Interviewer: The target is a non-specific lipid-transfer protein from Alphaproteobacteria, possibly just one domain of it: MSLTELTETVRGKVANSSISSIIKFDLGETGVIRIDGSQKPPAVDNEDGDADCTIKVSLDDFRDIMDGSQNAQMAFMMGKLKVEGDMGAAMQLAGAL
The starting binder is an antibody Fv, heavy chain first and then light: VH: QVQLQQSGPEVVKPGASVKMSCKASGYTFTDLFMHWVRQKPGQGLDWIGYIVAGDDETDYDEKFKGKATLTSDTSTSTAYMELSSLRSEDTAVYYCARSSDSFLLPLVFAYWGQGTLVTVSS VL: DIVMTQSPDSLAVSLGERVTMNCKSSQSVLDEDSGKNRLAWYQQKPGQSPKLLIYWNSLRASGVPDRFSGSGSGTDFTLTISSVQAEDVAVYYCQQFYSGVTFGGGTKLEIK

Modelled complex:
């Protein structure tokens, strides 16, 4: 799954969400997926910028989480997902992943 | 709505085993952590361990290794705990508890069953 | 194992009073990336299962009244009830989720 495909998957998962914050996935060298919850539905793009919360995860781990081959809660417990910034903003992703 | 329905109370003799159940409804059973917690009469809470339904990945607190065995059956959305070699000090209420929906909360217990009382009587 | 020590063991207060109860961890439970402590609080009313109140030290679970708040830093944490109601009679447990799971021994709250 490419960055473009992962971005579209994220767009689909958050389209009906109540996300109101700006949340960014930092995939390292691959780039970012940024969710802007100030818009309805949330805008999703690959532009790096400010966010209330950044979730650091490798491209490979993110792909495996999004396709269901890796459990997201287990990945967080193992340190594969790291949250920087506002934890309350990060909590708005409940159920989206 | 999430519901966790636990099996009824058990009265057993020392040395016996017991297997209790926790039937989940109102959510997708797989991929979330199901935890088990012991509460002895008049006492606090002891974490026993978890199972990730579907994967059957488990982890146990050290004091329950060899004592508790956690399994699940995805076809019935039911988690199980078997306690072996029961002694009088194992008399307690045993809860199942599910993690939050959030990926940030695998070890935080958002939903609890009503508890199963196990009485070990000589 | 991270030991969680709660104090006091019990307390009795009048309706409407502000209450604080304490929880101390034997070592750090800080998630350094987020700067948040991996700590939760639960309420267990008589004859009931525990109920999640607070997670990530200060975030309220859904449906929890805003009179409940969590705070603290280092290894010292507090649960505060700003104006105690009759339905708040319970035992309150802190829980770390930094390394495995450990609960405190509980603080019993009663109404005078």
């Amino acid at each position: 799954m490419s960055l473009t495909e992962l971005t579209e998957t994220v767009r689909g998962k958050v389209a009906n969400s109540s996300i109101s914050s700006i949340i960014k996935f930092d995939l390292g060298e691959t780039g970012v997926i940024r969710i802007d919850g100030s818009q309805k539905p949330p805008a999703v793009d690959n532009e790096d910028g400010d966010a209330d919360c950044t979730i650091k995860v490798s491209l490979d781990d993110f792909r495996d989480i999004m396709d269901g081959s890796q459990n997201a809660q287990m990945a967080f417990m193992m340190g594969k997902l790291k949250v920087e910034g506002d934890m309350g903003a990060a909590m708005q992703l409940a159920g989206a992943l | 709505q999430v519901q966790l329905q636990q099996s009824g109370p058990e009265v057993v003799k020392p040395g016996a085993s017991v297997k209790m159940s926790c039937k989940a409804s109102g959510y997708t059973f797989t991929d979330l952590f199901m935890h088990w917690v012991r509460q002895k009469p008049g006492q606090g809470l002891d974490w026993i361990g978890y199972i990730v339904a579907g994967d059957d990945e488990t982890d146990y607190d050290e004091k329950f290794k060899g004592k508790a065995t956690l399994t699940s059956d995805t076809s019935t959305s039911t988690a199980y705990m078997e306690l072996s070699s029961l002694r009088s000090e194992d008399t307690a209420v045993y809860y199942c508890a599910r993690s939050s929906d959030s990926f940030l909360l695998p070890l935080v217990f958002a939903y609890w069953g009503q508890g199963t009382l196990v009485t070990v009587s000589s | 194992d991270i030991v969680m020590t709660q104090s006091p063991d019990s307390l009795a207060v009048s309706l409407g009073e502000r209450v604080t109860m304490n929880c101390k961890s034997s070592q750090s439970v800080l998630d350094e990336d987020s700067g948040k402590n991996r700590l939760a609080w639960y309420q267990q009313k008589p004859g009931q299962s525990p109920k999640l109140l607070i997670y990530w030290n200060s975030l309220r679970a859904s449906g929890v009244p805003d009179r409940f708040s969590g705070s603290g830093s280092g290894t010292d944490f507090t649960l505060t009830i700003s104006s105690v109601q009759a339905e708040d009679v319970a035992v309150y447990y802190c829980q770390q989720f930094y390394s495995g799971v450990t609960f405190g021994g509980g603080t019993k709250l009663e109404i005078k």
Where does it sit?

Designer: Against two helical stretches of the target, A72 to M77 and M87 to A94, plus neighbouring strand and loop residues such as I55, N71, L81, V83 and E84. Most of that surface is greasy and rich in methionine, with Q73 as a polar spot. Antibody numbering here simply counts along each chain. Everything we discuss is computed: the structures are models, and a prediction model's interface score, not an assay, says whether an edit helps. Whether any version really binds is unknown.

Interviewer: First step: heavy P106G and L107V, with light D33L and S34G. Heavy P106 packs against the target's Q73, F76 and M77, and heavy L107 against M77. Light D33 lies along K82 with E84's like charge nearby, and light S34 pairs backbone to backbone with V83. Would I regret ordering this, binding-wise?

Designer: Probably; binding is predicted to get much worse. The model finds no placement of the binder it trusts, so there are no new contacts to read. Glycine and valine are smaller than what they replace, which may weaken the packing, but four edits came together and none can be singled out. The parent stays as it was.

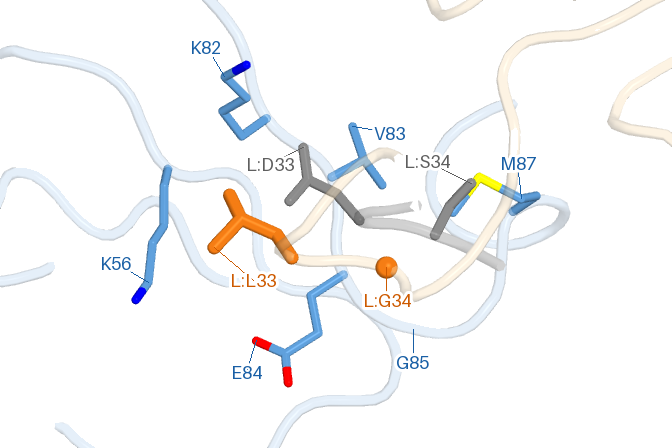
Light D33L and S34G near the target's K82, V83, E84 and M87, with the old side chains gray, the new ones orange and the target blue. These views use one predicted model apiece and draw its polar contacts as dashes; only those that persist from model to model count as bonds in the text.

Interviewer: Next, heavy V52A, D101E and F103L. V52 only grazes the target's N71 and M74, D101 grazes Q73 and G95, and F103 lies against A72, L81, L93 and L97. Explain how this changes binding.

Designer: It erodes binding, by the prediction. L103 keeps only A72, A52 just brushes M74, and E101 has no lasting contact. Leucine is smaller than phenylalanine and has no ring, so lost greasy contact at 103 is a plausible cause, though the edits aren't separated. The parent is kept.

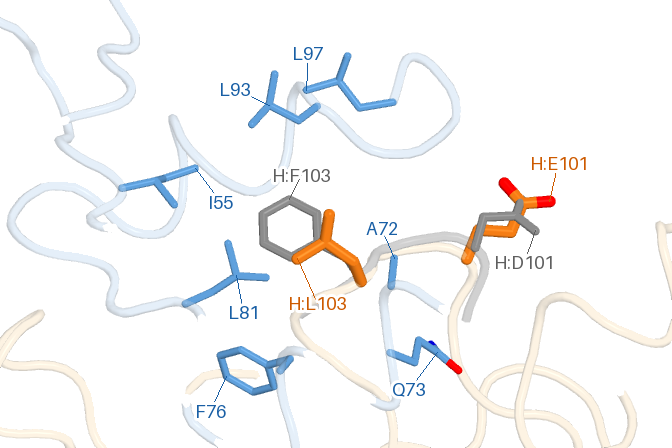
Heavy F103L and D101E, with the target's A72, L81, L93 and L97 among the residues drawn.

Interviewer: Then heavy F33Y, Y50N and S100D. F33 packs on Q73, M74 and M77, Y50 on M74 and M77, and S100 gives a backbone hydrogen bond to Q73. Does this hurt or help?

Designer: Hurts, and badly, in the model. Y33 holds only M77, and N50 loses the target altogether. D100 still makes its backbone bond to Q73. Swapping an aromatic ring for a small polar side chain beside methionines probably costs packing. We go on from the same parent.

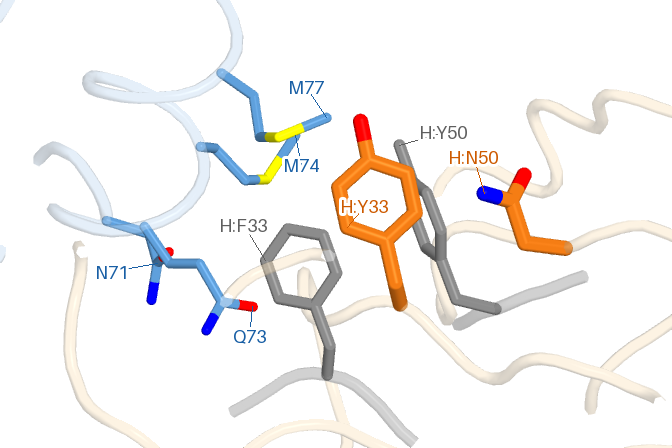
Heavy F33Y and Y50N facing the target's Q73, M74 and M77.

Interviewer: Now heavy F33I and P106R, with light K36D and R38K. The heavy pair covers Q73, M74, F76 and M77 between them; light K36 lies on M87 and light R38 on F76. Can you tell me whether binding gets worse or better?

Designer: Worse, most likely, and by a large margin. Again the model can't settle on a reliable pose, so individual contacts can't be compared. Placing charged arginine where proline met F76 and M77 looks unfavourable, but that's an inference from one of four edits. The parent doesn't change.

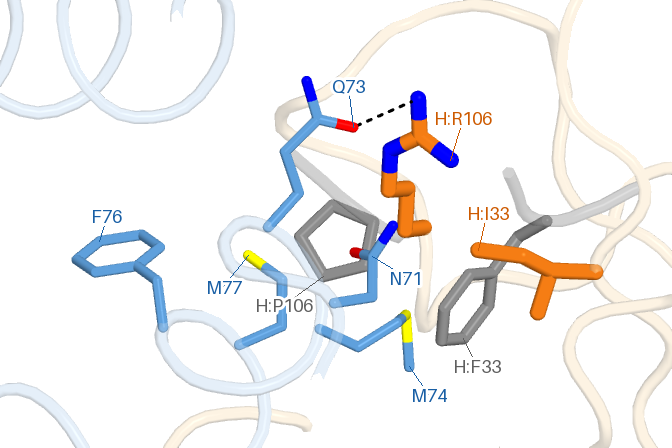
Heavy P106R and F33I beside the target's Q73, M74, F76 and M77.

Interviewer: Heavy L104N with light D33F and S34M. L104 reaches F76, M87, A90 and M91; the light residues are the ones near K82, V83 and E84. Is this variant a stronger binder?

Designer: No, it's predicted to be a much weaker one. The binder shifts to a different pose, in which N104 and light M34 hold nothing steadily, while light F33 finds M87. Polar asparagine is a poor match for the greasy residues L104 covered, which may contribute. This step isn't carried forward.

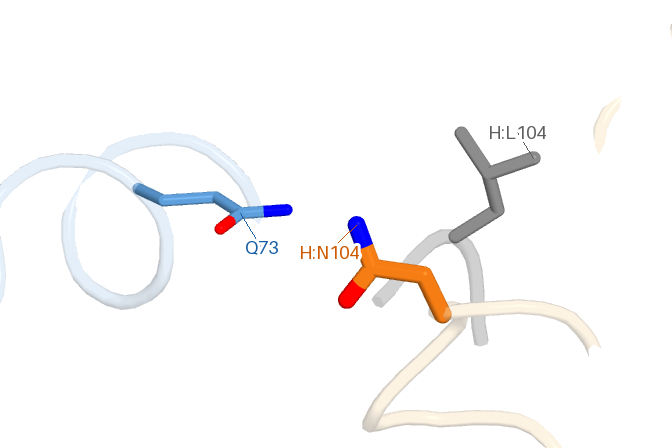
Heavy L104N near the target's Q73, with the old binder laid onto the new pose.

Interviewer: Heavy D31K, E57W and S100R. D31 and S100 each give a backbone hydrogen bond, to N71 and Q73 respectively, and E57 packs on M74. Is binding diminished?

Designer: Yes, diminished, according to the prediction. Yet all three new residues keep those contacts, and F103 even gains Q73 and F76, while P106 loses F76. The contacts don't really explain the drop. The parent stands.

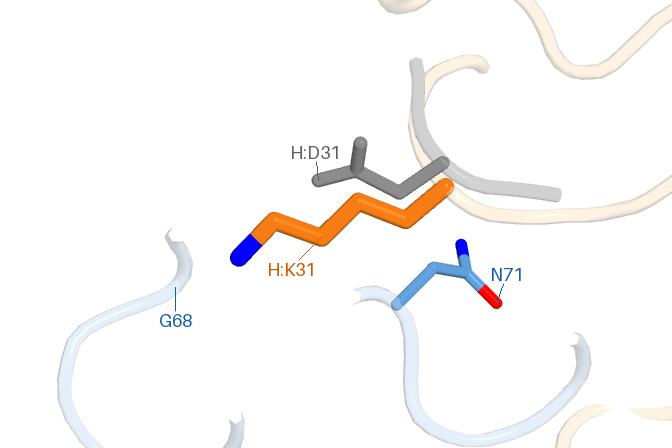
Heavy D31K close to the target's G68 and N71.

Interviewer: Heavy V52L and light L59F. V52 only grazes N71 and M74; light L59 packs on M87. Would I regret ordering this one?

Designer: No, binding is predicted to improve. L52 now packs properly on N71 and M74, and light F59 covers both M87 and G88. Heavy F33 adds a backbone bond to Q73, though Y50 lets go of M74. Larger greasy side chains probably suit this methionine-rich surface, with the credit shared between the two edits. This becomes the parent.

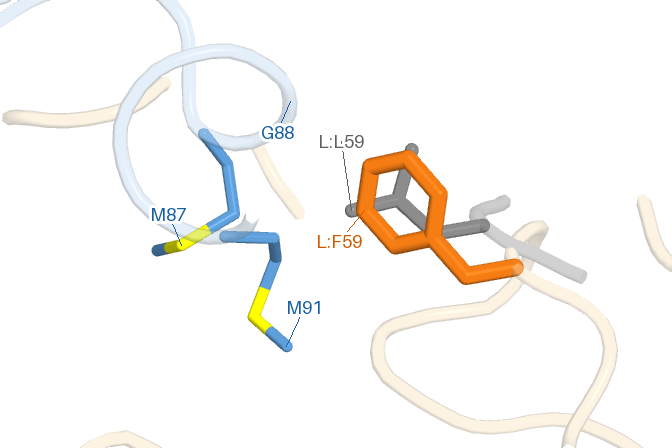
Light L59F over the target's M87, G88 and M91.

Interviewer: On that parent, heavy P106G and light W56R. P106 still covers Q73, F76 and M77, and light W56 packs on F76 and M87. How does binding change?

Designer: It erodes, in the model's estimate. G106 merely brushes Q73. Light R56 keeps M87 and picks up M91 but gives up F76. Glycine has no side chain to replace proline's packing, and arginine brings charge to a greasy spot; either could matter. The parent is retained.

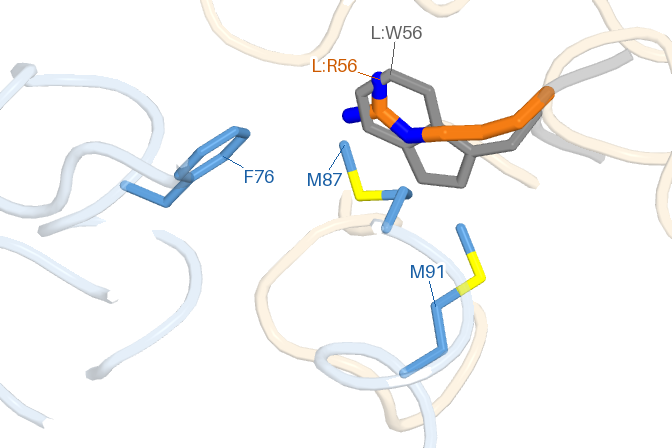
Light W56R against the target's F76, M87 and M91.

Interviewer: Heavy D31A, S99L, S100F and L107F. D31 and S100 have their backbone bonds to N71 and Q73, S99 hydrogen-bonds Q73, and L107 packs on M77. Hurts or helps?

Designer: Hurts, with a large predicted loss. A31 hardly meets N71, and L99 swaps its hydrogen bond for packing on Q73. F100 keeps the backbone bond and F107 keeps M77, but Y50 loses M77. Leucine's side chain can't hydrogen-bond, so a polar link to Q73 goes; how much that weighs among four edits is unclear. No change of parent.

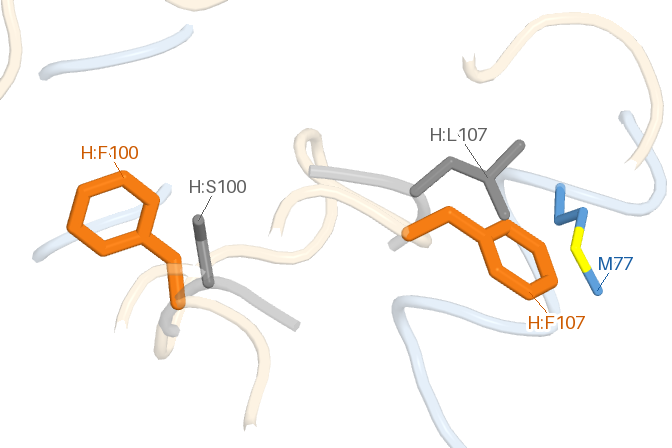
Heavy L107F and S100F, with the target's M77.

Interviewer: Heavy F33Y, D55Y, L104R and P106R. F33 and P106 cover the Q73 to M77 stretch, D55 grazes N71, and L104 packs on F76, M87, A90, M91 and A94. Worse or better?

Designer: Worse, most likely, and far worse. The model offers no dependable pose. Two arginines replace greasy residues facing a greasy surface, so burying charge is a likely problem, though the other edits may add to it. The parent remains.

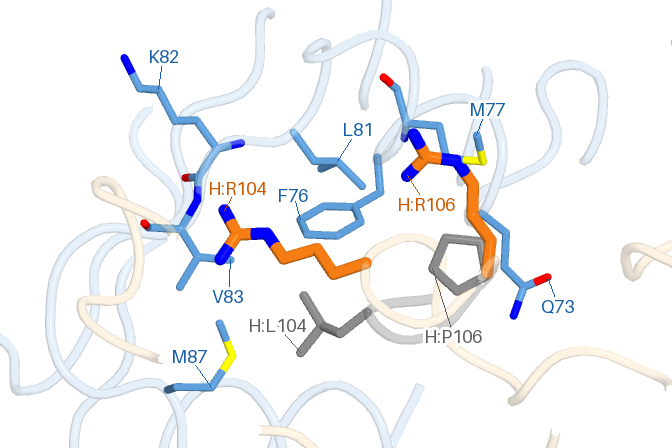
Heavy L104R and P106R near the target's F76, M77, L81 and M87, with the variant laid onto the earlier design's pose.

Interviewer: Heavy S102N and light S34L. S102 gives a backbone bond to Q73, and light S34 lies loosely near V83, G85 and M87. Is it a stronger binder?

Designer: No, it's predicted to bind about as well. N102 keeps the bond and adds M91, and light L34 packs on V83 and M87. Against that, heavy F33 loses its bond to Q73 and L32 its packing there. Gains and losses may roughly cancel. The parent is left as is.

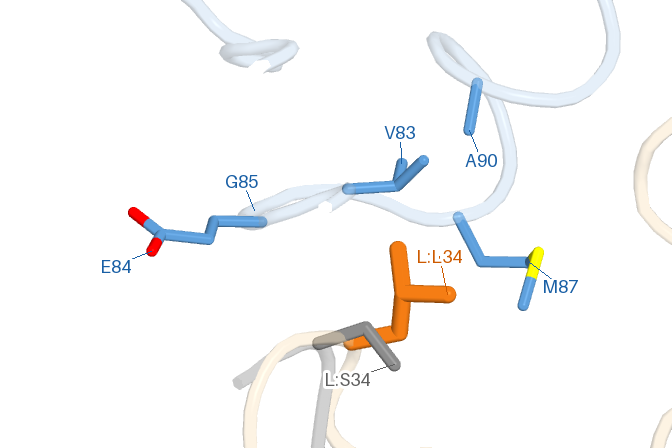
Light S34L among the target's V83, G85, M87 and A90.

Interviewer: Heavy L32Y, D55E, S100G and F103W. L32 packs on Q73, D55 grazes N71, S100 has its backbone bond to Q73, and F103 covers A72, L81 and A94. Is binding diminished?

Designer: No; it's predicted to be enhanced. W103 keeps those three and adds I55, F76 and V83. G100 keeps the backbone bond and E55 still grazes N71, but Y32 has only light contact. Tryptophan's larger aromatic surface is a plausible source of the gain, though the step doesn't isolate it. All four edits go into the new parent.

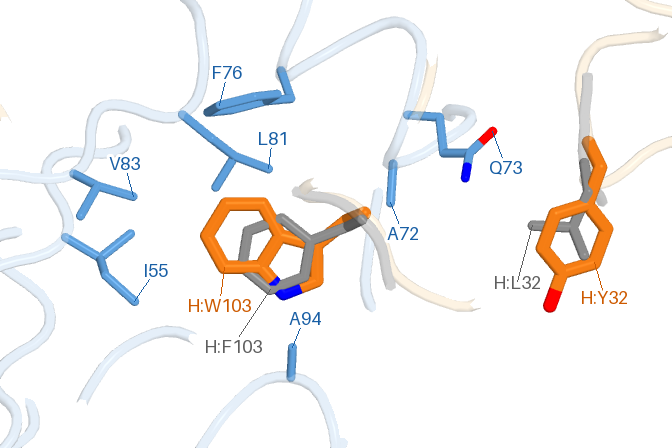
Heavy F103W and L32Y, with the target's I55, A72, F76, L81, V83 and A94.

Interviewer: From there, heavy G100N and L104T. G100 bonds Q73 through its backbone, and L104 packs on F76, M87, A90 and M91. A regret, binding-wise?

Designer: Probably; binding is predicted to get worse. N100 keeps its bond, but T104 holds only F76 and M87, and W103 gives up I55, F76 and V83. Threonine is smaller and more polar than leucine, which may leave the greasy patch less well covered. The parent carries on.

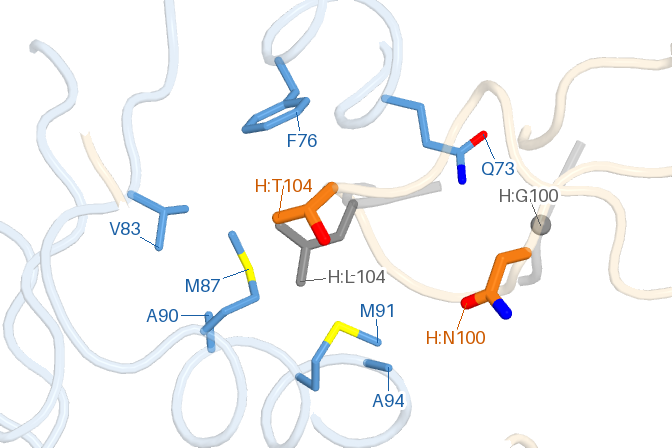
Heavy L104T and G100N by the target's Q73, F76, M87, A90 and M91.

Interviewer: Heavy F33D and S99L, with light K36Q and Y55M. F33 packs on Q73, M74 and M77, S99 hydrogen-bonds Q73, light K36 lies on M87 and light Y55 on M91. How does binding change, briefly?

Designer: It erodes severely, by the prediction. D33 just skims M74 and M77, L99 packs on Q73 without the bond, and light M55 loses its contact. Light Q36 keeps M87. Heavy L52 also comes away from N71 and M74. A negative charge among methionines is a likely fault, but not the only candidate. We stay with the parent.

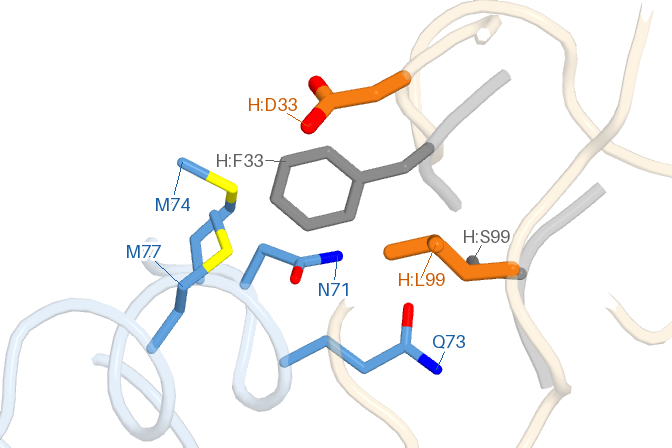
Heavy F33D and S99L facing the target's N71, Q73, M74 and M77.

Interviewer: Heavy S102N again, now with light K36A and F59Y. S102 has the backbone bond to Q73, light K36 packs on M87, and light F59 covers M87, G88 and M91. Hurts or helps?

Designer: Helps, in the model's view. N102 keeps its bond and adds A94, and light A36 still meets M87. Light Y59 holds all three residues and its side chain now hydrogen-bonds the backbone of G88. Tyrosine keeps the ring while adding a polar group, a plausible benefit, though the credit is shared. This is the new parent.

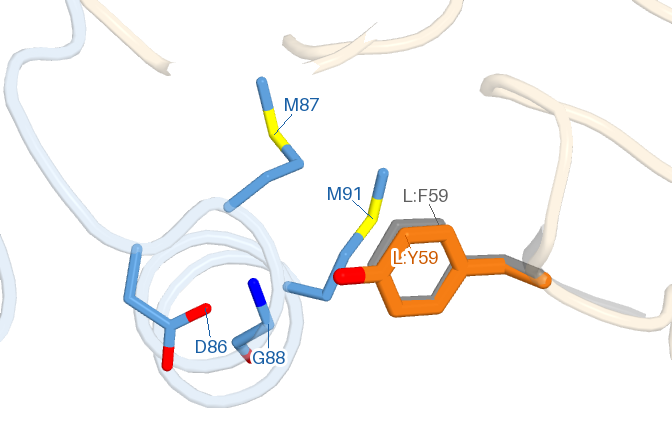
Light F59Y with the target's D86, M87, G88 and M91.

Interviewer: Heavy F33W and S99D, with light S34R. F33 packs on Q73, M74 and M77, S99 hydrogen-bonds Q73, and light S34 packs on V83. Worse or better?

Designer: Worse, most likely, by a wide margin. Light R34 gains F76, M87 and a side-chain bond to the backbone of L81. But W33 loses Q73, D99 barely meets it, and G100's backbone bond to Q73 goes too. The new light-chain contacts probably don't make up for the heavy-chain losses. The parent is unchanged.

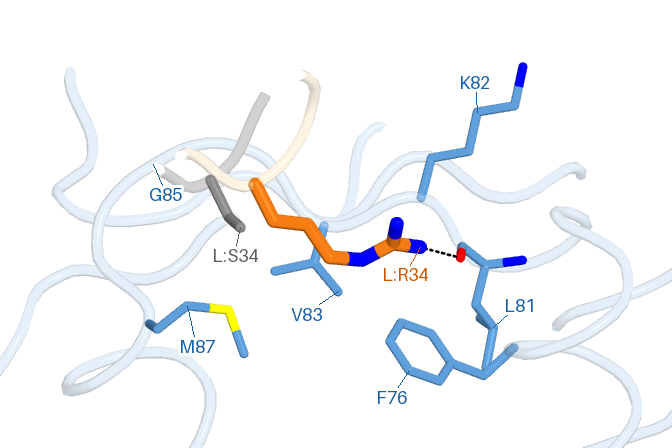
Light S34R near the target's F76, L81, V83 and M87.

Interviewer: So which design comes out on top?

Designer: The parent with heavy L52, Y32, E55, G100, W103 and N102, and light A36 and Y59. It's predicted to bind far better than the start, with a confident modelled interface. Heavy chain first, then light: VH: QVQLQQSGPEVVKPGASVKMSCKASGYTFTDYFMHWVRQKPGQGLDWIGYILAGEDETDYDEKFKGKATLTSDTSTSTAYMELSSLRSEDTAVYYCARSGDNWLLPLVFAYWGQGTLVTVSS VL: DIVMTQSPDSLAVSLGERVTMNCKSSQSVLDEDSGANRLAWYQQKPGQSPKLLIYWNSYRASGVPDRFSGSGSGTDFTLTISSVQAEDVAVYYCQQFYSGVTFGGGTKLEIK

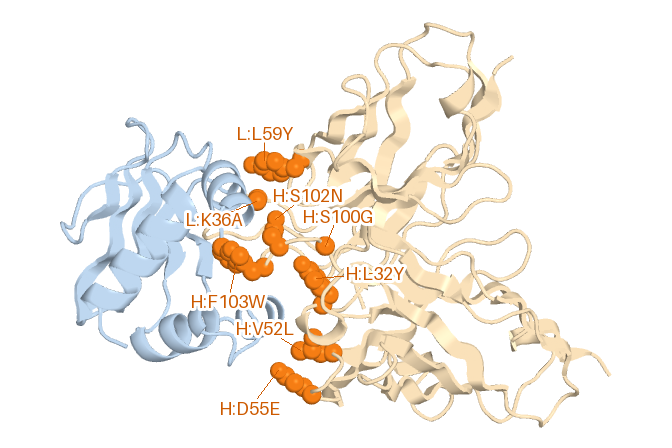
The whole final complex, with the target pale blue, the binder pale orange and the side chains that differ from the start as orange spheres.

Interviewer: What does this target want from a binder?

Designer: The predictions favor broad, greasy contact from the heavy chain. At 103, a large aromatic: tryptophan came with a gain, leucine with a loss. At 104, leucine: asparagine, arginine and threonine all sat in losing steps. At 52, leucine looks better than alanine. Phenylalanine at 33 and proline at 106 are best left alone, since every replacement tried fell in a losing step, always in company.

Q73 wants polar partners. Keep heavy S99, because leucine and aspartate there both came with large losses. Position 100 bonds through its backbone, and glycine is acceptable there; keeping that bond didn't rescue the steps with larger side chains.

On the light chain, an aromatic at 59 suits M87 and G88, with tyrosine adding a hydrogen bond. Tryptophan at 56 looks worth keeping. Alanine is tolerated at 36, while 34 remains unsettled: leucine was part of a neutral step, but glycine, methionine and arginine were in losing ones.

Above all, avoid putting charged or small polar side chains against the methionines and F76. Since no edit was tested alone, treat each of these as a lead, not a proven rule.